The target is a bacterial ribosome-associated protein, possibly a single domain of it.

Target sequence: MSEAEERPNEGETIQLDKFLKLADLAESGGAAKHLVRSGAIRVNGEVETRRGRKLKHGDVVNVNGEDFVIETTPDTGEADEEAPES

Starting nanobody, numbered sequentially along the chain: QVQLQESGGGLVQSGGSLRLSCAASRNLGSNYAMGWYRQAPGNQRELVASINNDGFIVYVDSVKGRFTISRDIAENTVYLQMNSLNPEDTAVYYCKGSDLSGDYMENYWGKGTQVTVSS

In silico complex, binder last:
């Protein structure tokens, strides 16, 4: 059974280990695993030791005391559709 | 191999704005990241913002709310809109592209563009 698929957008969450590579905080899966397991990572203020932790828009990841903010936007994501009409 | 070309740097007064652009010489594929890093004299290069193929964005907290990363997928280009600039934002800004499809990241860097914010 084959179909031309309308692929669902699976980008609503990103796993912590993939985030660490996106932010250039780990060069490989092994480095990411080590960093996460060391307890050096906090997600929204709480220590996270699972490298598969799913992150979503608005999450804050702290690595070695530095905060990084996760956002999601559509691929054509523009600033809010212009300033509010005020 | 991929070549990255930055533009938009320059000298601006504190409180001002600049928009950086980075064009990649070809499509980076379906699993990639593009982003901006900066390095001030005496400091290590640091992440400013990065965006991946699915539209996930990361910002370092110090620029959140002032800087916005965006992209034009058809043009293989990312932008960094920098508002409310202050002298601490003075640095060479580098575009980075990463191919994330393999077991290892394959990274490409631009030559950098100078941003200088005067008080």
């Amino acid at each position: 059974m084959s179909e031309a698929e309308e692929r669902p957008n699976e980008g609503e969450t990103i796993q912590l280990d993939k985030f660490l590579k996106l932010a250039d905080l780990a060069e490989s899966g092994g480095a990411a695993k080590h960093l996460v397991r060391s307890g050096a990572i906090r997600v929204n203020g709480e220590v996270e030791t699972r490298r598969g932790r799913k992150l979503k828009h608005g999450d804050v990841v702290n690595v070695n005391g530095e905060d990084f903010v996760i956002e999601t936007t559509p691929d054509t994501g523009e600033a809010d559709e212009e300033a509010p009409e005020s | 191999q991929v070549q990255l070309q930055e533009s938009g740097g320059g000298l601006v007064q504190s409180g001002g704005s600049l928009r950086l652009s980075c064009a990649a010489s070809r499509n980076l594929g379906s699993n990639y990241a593009m982003g901006w890093y900066r390095q001030a004299p005496g400091n290590q290069r640091e992440l400013v913002a990065s965006i991946n193929n699915d539209g996930f964005i990361v910002y370092v907290d110090s620029v959140k709310g002032r800087f916005t990363i965006s992209r034009d997928i058809a043009e293989n280009t990312v932008y960094l809109q920098m508002n409310s600039l202050n002298p601490e934002d003075t640095a060479v800004y580098y575009c980075k592209g990463s191919d994330l499809s393999g077991d290892y990241m394959e990274n490409y860097w631009g030559k950098g563009t100078q941003v200088t914010v005067s008080s």

All structures here are computed, and every effect on binding comes from a calculated interface score rather than a measurement.

## Mutant 1: F56L/Y59F

The CDR2 swaps F56L/Y59F leave the modelled interface about level, so the starting sequence remains the working design. Binder F56 lies against target E12, T13, I14 and T72. Leucine, also nonpolar, gives up E12 and reaches I70 as the pose shifts. Binder position 59 keeps its hydrogen bond to target V69, a backbone link that needs no tyrosine hydroxyl. Gains and losses may simply balance.

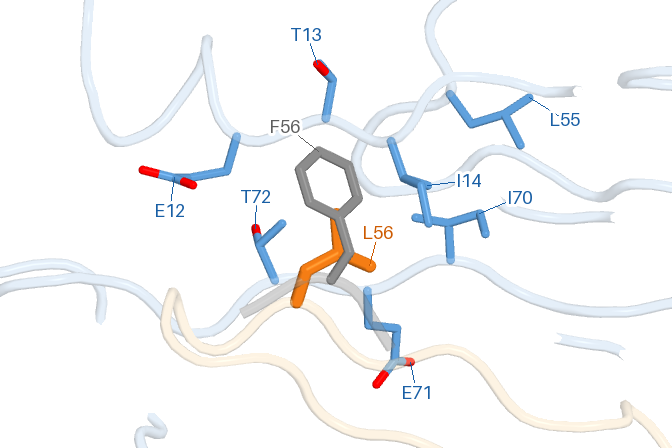
F56L beside target E12, T13, I14, I70 and T72, with the old side chain in gray, the new one in orange and target residues in blue. These views use one predicted model apiece and draw its polar contacts as dashes; the text goes by what most predictions agree on, which may be fewer bonds.

## Mutant 2: S50P

With S50P in CDR2, the modelled interface improves, and the swap enters the working design. Serine both touches target L22 and hydrogen-bonds to its backbone, while proline keeps only the packing. A nonpolar ring may suit this leucine better, or it may stiffen the start of CDR2. The contacts alone do not explain the gain.

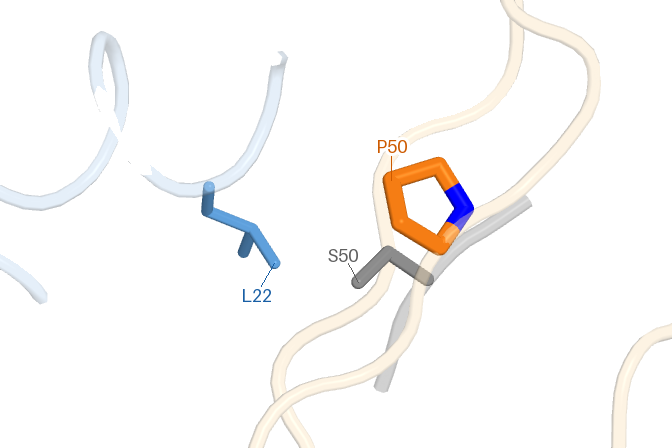
S50P next to target L22.

## Mutant 3: V58A

V58A, also in CDR2, gives a poorer predicted binder and is set aside. The binder's valine fits against target F19 and L22 on a helix and F68 on a strand. Alanine reaches only F19, probably leaving this hydrophobic patch underfilled.

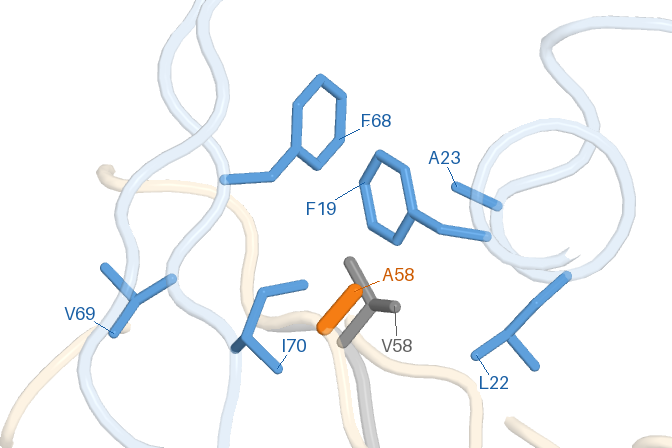
V58A among target F19, L22, A23 and F68.

## Mutant 4: G55T/F56S

G55T/F56S is far inferior by the score and is not kept. In the working design, binder G55 makes a backbone hydrogen bond with target T73, and F56 covers the E12–I14 loop and T72. The mutant cannot be placed reliably on the target. Restricting the glycine backbone or removing the ring could each be responsible.

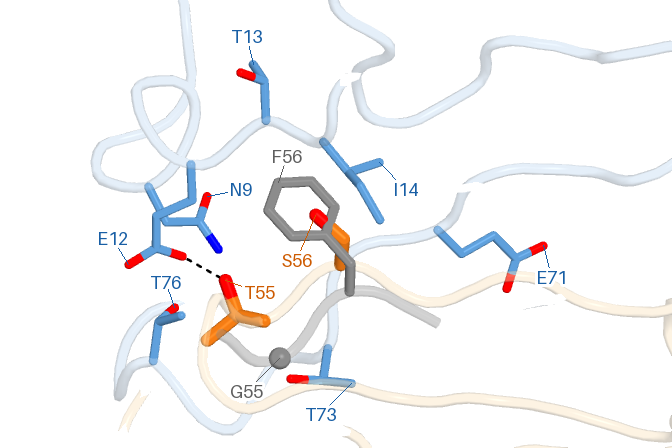
G55T/F56S near target E12, T13, I14 and T73.

## Mutant 5: D54F/D103K

D54F/D103K is predicted to stabilize the complex and becomes the working design. In CDR2, binder position 54 exchanges a salt bridge with target K18 for a backbone hydrogen bond with G77, and binder G55 and F56 now reach target T76. In CDR3, D103 had a backbone hydrogen bond to target K21, whereas K103 only grazes E27, S28 and G29.

The added contact toward the target's C-terminus may outweigh the lost salt bridge, but neither swap can be credited alone.

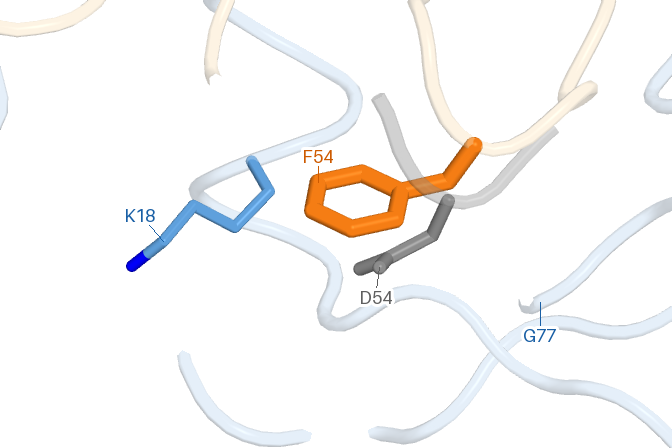
D54F with target K18 and G77.

## Mutant 6: F56N

Under F56N the modelled interface deteriorates, and phenylalanine stays. Asparagine hydrogen-bonds to the backbone of target G11, but of the ring's packing partners it retains only I14. The backbone links from binder F54 to target G77 and binder G55 to target T73 also disappear. A polar contact apparently cannot fully replace the ring's broad surface.

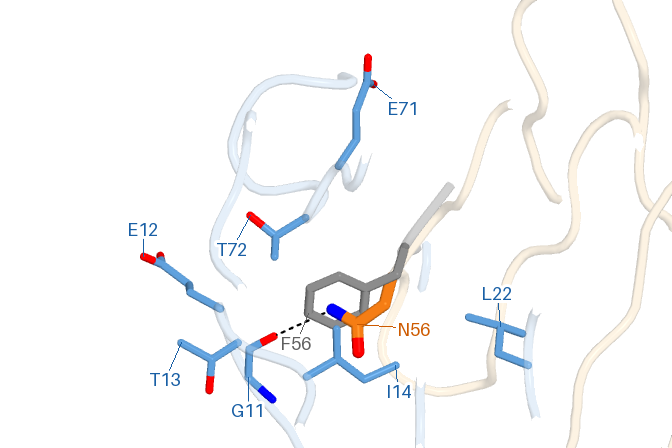
F56N with target G11, E12, T13, I14 and T72.

## Mutant 7: F54N/L100S

F54N/L100S, with swaps in CDR2 and CDR3, is inferior by the score and is dropped. Binder F54 bonds to target G77 through its backbone, and L100 brushes target K21. Neither polar replacement holds a lasting contact. The binder also lets go of target T76 and S28, which suggests loosening at both loops, although the share of each swap is unknown.

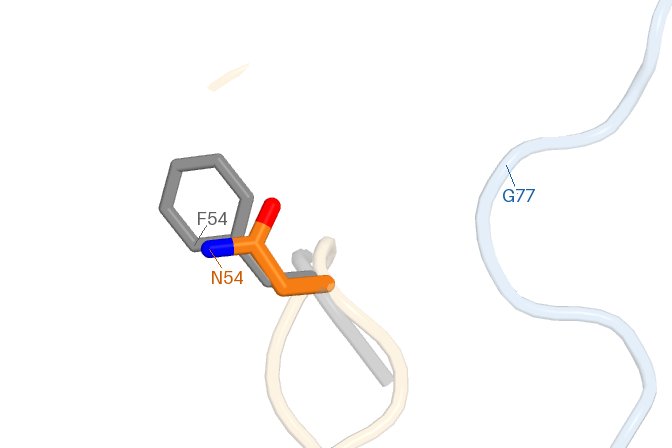
F54N near target G77.

## Mutant 8: F56L/M105F

F56L/M105F is predicted to destabilize the complex, so the working design stands. Binder L56 again reaches target I70 rather than E12, and it misses T76. In CDR3, M105 lies along target K21, D24 and E27 and makes a backbone hydrogen bond with E27. The more rigid phenylalanine touches just K21 and L22.

The pose shifts, and gains such as a salt bridge from binder R45 to target D24 evidently do not compensate. F56L was tolerated in mutant 1, which casts suspicion on M105F, but the backgrounds differ.

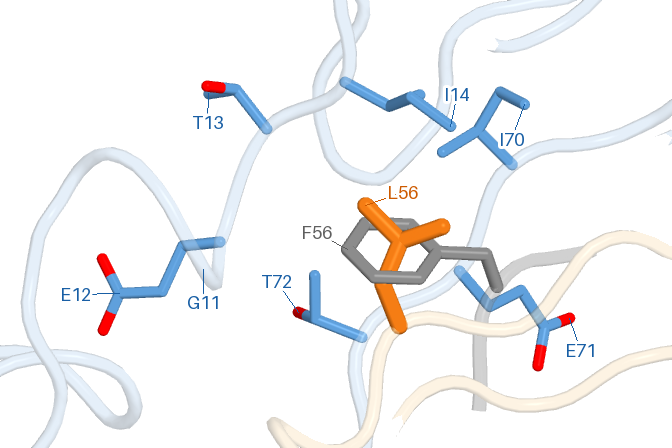
F56L with target E12, T13, I14, I70 and T72.

## Mutant 9: F54L/F56P

The pair F54L/F56P makes a much poorer predicted binder and is discarded. No dependable pose emerges to compare with binder F54's link to target G77 or F56's packing on the E12–I14 loop. Proline removes the aromatic ring and constrains the backbone, which could distort CDR2, though F54L may contribute too.

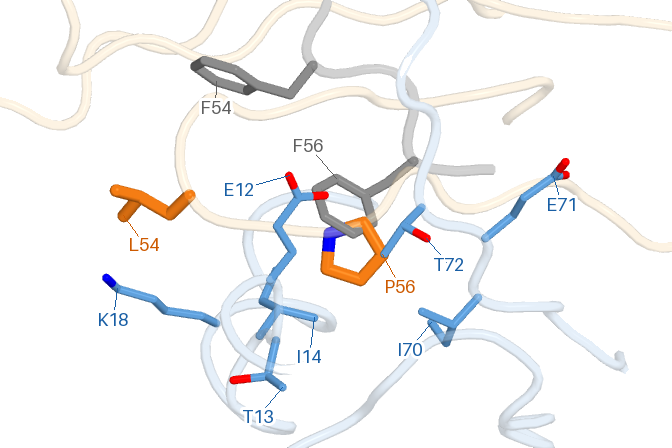
F54L/F56P near target E12, T13, I14, K18 and T72.

## Mutant 10: G55R/F56N

With G55R/F56N, the modelled interface deteriorates sharply, and neither swap is retained. Binder G55 normally hydrogen-bonds through its backbone to target T73 and T76, with F56 packed alongside, but here the binder's placement is uncertain. F56N alone cost less in mutant 6, so arginine probably adds harm. The loop may need glycine's small size or backbone freedom.

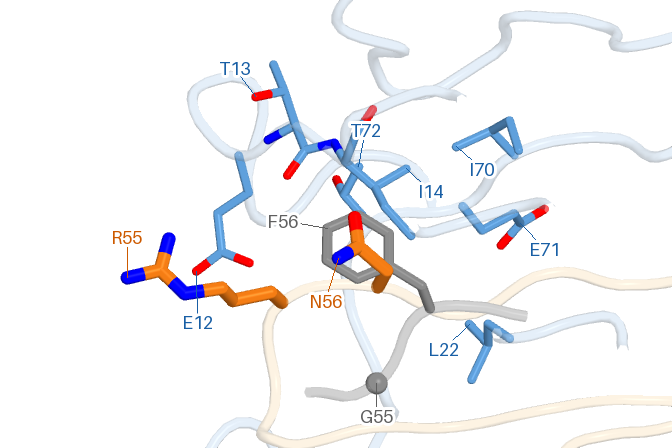
G55R/F56N near target E12, T13, I14 and T72.

## Mutant 11: I51V

The conservative CDR2 swap I51V is inferior by the score, and isoleucine remains. Binder I51 has only glancing contact with target L22 and T73, and valine keeps just the former. Further along the loop, binder residues 54–56 lose target T76 and G77. Isoleucine may therefore act mainly as a support for CDR2.

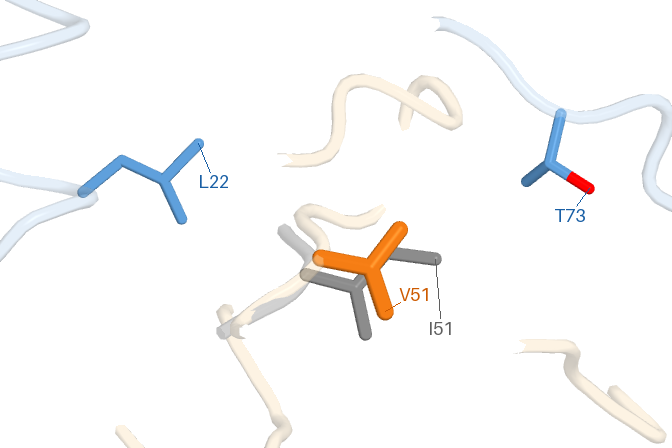
I51V with target L22 and T73.

## Mutant 12: F56A

F56A is predicted to destabilize the complex greatly and is not carried forward. Where the binder's ring spans target E12, T13, I14, T72 and T76, alanine merely skims E71 and T72. Losses extend to the backbone bond between binder M105 and target E27. This single swap suggests that the ring anchors the wider interface, since alanine offers neither its bulk nor the hydrogen bond that asparagine made.

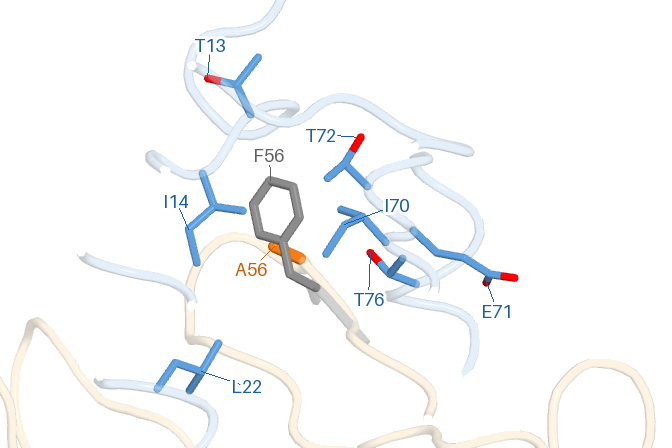
F56A with target T13, I14, E71, T72 and T76.

## Mutant 13: F54L/F56Y

By the score, F54L/F56Y is far inferior, leaving the working design unchanged. Binder L54 lacks the bond to target G77 and only grazes P74. Y56 keeps most of the ring's packing and adds a hydrogen bond to the backbone of target T13, but binder I57 loses its packing on target E71 and T73. Either swap might unsettle CDR2's fit along the target strand.

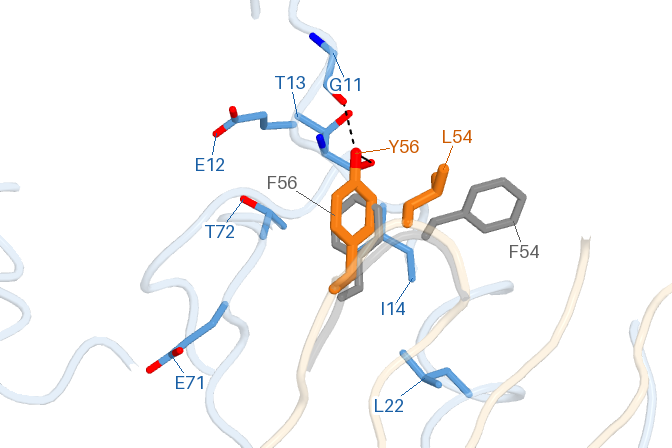
F54L/F56Y near target E12, T13, I14, E71 and T72.

## Mutant 14: N52Y/F56I

The CDR2 pair N52Y/F56I yields a poorer predicted binder and is left behind. Binder N52 rests on target L22, whereas the larger tyrosine makes only slight contact with I14 and K18. I56 holds the target's E12–I14 loop but not T72 or T76, and the pose shifts. A branched side chain may be unable to bridge loop and strand as the ring does, though N52Y confounds that reading.

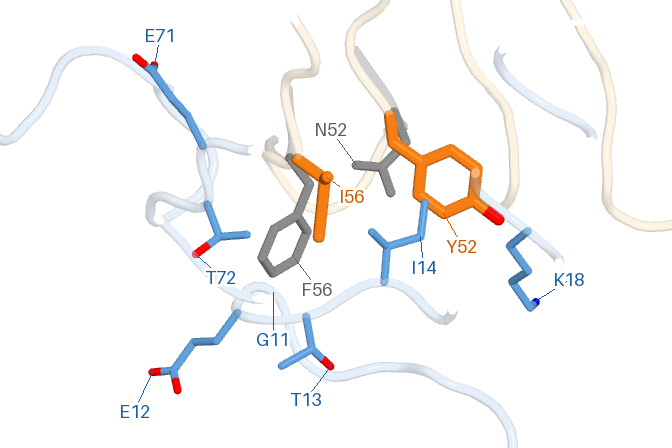
N52Y/F56I near target E12, T13, I14, K18 and T72, with the old binder laid onto the new pose.

## Mutant 15: K103Y/Y104P

The CDR3 swaps K103Y/Y104P give a better predicted binder, which becomes the working design. Binder K103 only brushes the target, but Y103 packs against K21, E27, S28 and G29. Binder position 104 gives up its packing on target S28, with proline just grazing E27. Binder L100 now packs against target K21, and G102 hydrogen-bonds to it through the backbone.

CDR2 loses target T76 and G77, so those contacts are dispensable here. Tyrosine may supply the surface while proline shapes the loop, but the two effects are not separated.

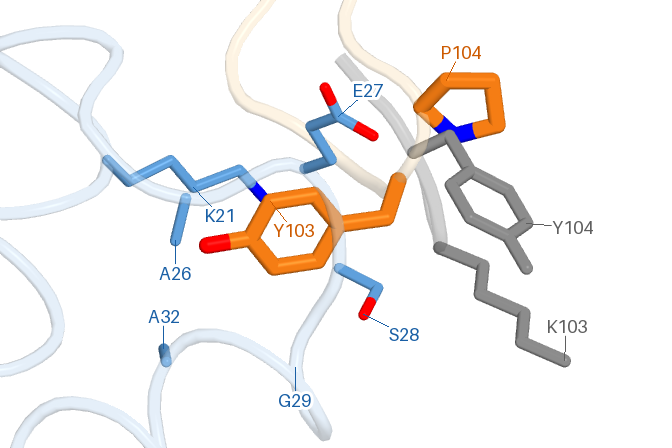
K103Y/Y104P with target K21, E27, S28 and G29.

## Mutant 16: F56Y

On F56Y alone, the modelled interface deteriorates severely, so phenylalanine is kept. Binder Y56 still packs against target T13, I14 and T72, and it hydrogen-bonds to E12 and the T13 backbone. Meanwhile, binder L100, G102 and Y103 lose contacts with target K21.

Accommodating the hydroxyl may disturb how the binder sits, which would also fit mutant 13. The local contacts do not account for so large a penalty.

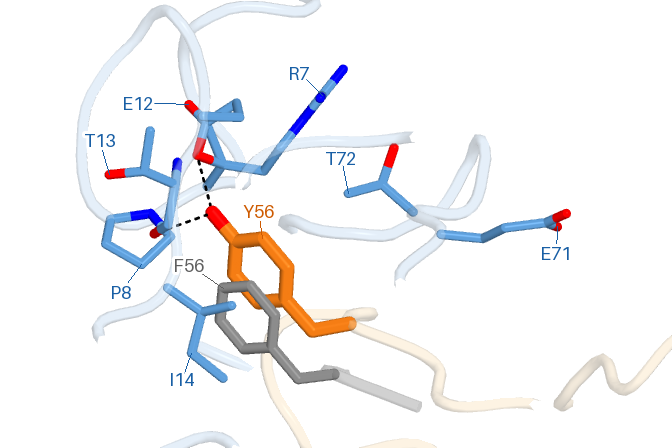
F56Y with target E12, T13, I14 and T72.

## Mutant 17: Y103H

Y103H is predicted to destabilize the complex, and tyrosine stays. Binder Y103 covers target K21 and E27–G29, while histidine finds no persistent partner. Binder L100 and G102 lose their hold on target K21 as well. The larger ring probably helps seat CDR3, which supports a role for tyrosine in the gain of mutant 15.

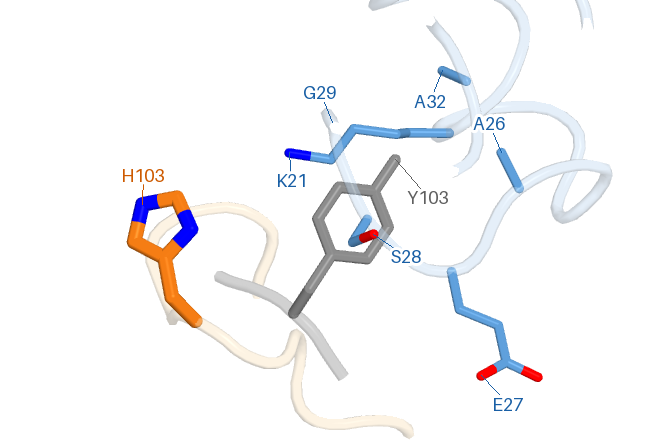
Y103H with target K21, E27, S28 and G29.

## The final design and what the target favors

The best design is mutant 15, carrying S50P/D54F/D103Y/Y104P relative to the start. It is a far better predicted binder than the starting nanobody, and its interface is modelled with confidence.

Final sequence: QVQLQESGGGLVQSGGSLRLSCAASRNLGSNYAMGWYRQAPGNQRELVAPINNFGFIVYVDSVKGRFTISRDIAENTVYLQMNSLNPEDTAVYYCKGSDLSGYPMENYWGKGTQVTVSS

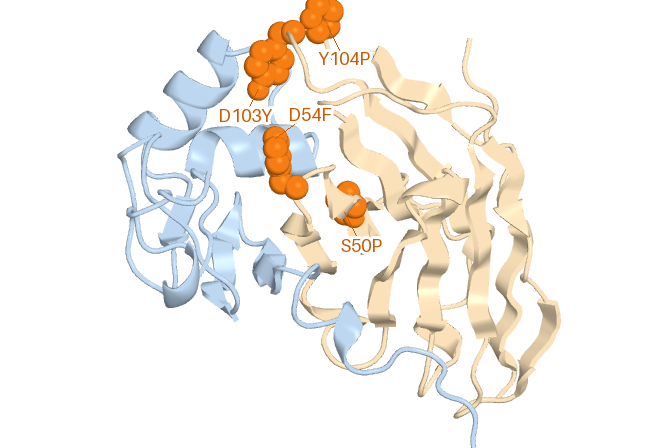
The whole final complex, with the target in pale blue, the binder in pale orange and side chains that differ from the start as orange spheres.

The predictions favor hydrophobic cover for target F19, L22, A23 and F68, supplied by binder L47, P50 and V58. Position 58 appears to need more bulk than alanine offers. Alongside, binder G55, I57, Y59 and D61 make backbone hydrogen bonds with target T73, E71, V69 and D67. Keeping glycine at 55 and the supporting isoleucine at 51 looks prudent.

At binder position 56, the predictions favor phenylalanine between the target's E12–I14 loop and T72. Leucine is tolerated in one setting, but alanine, asparagine and tyrosine each fare worse on their own. In CDR3 they favor tyrosine at 103 against target K21 and E27–G29, with L100, G102 and M105 gathered around K21 and binder K96 paired with target D24. F54 and P104 arrived with partner swaps, so their individual value is unresolved.

The changes to avoid are those that shrink the main nonpolar side chains or exchange well-fitted packing for polar contacts. On this target, a new hydrogen bond often accompanies a poorer predicted complex when packing is lost with it.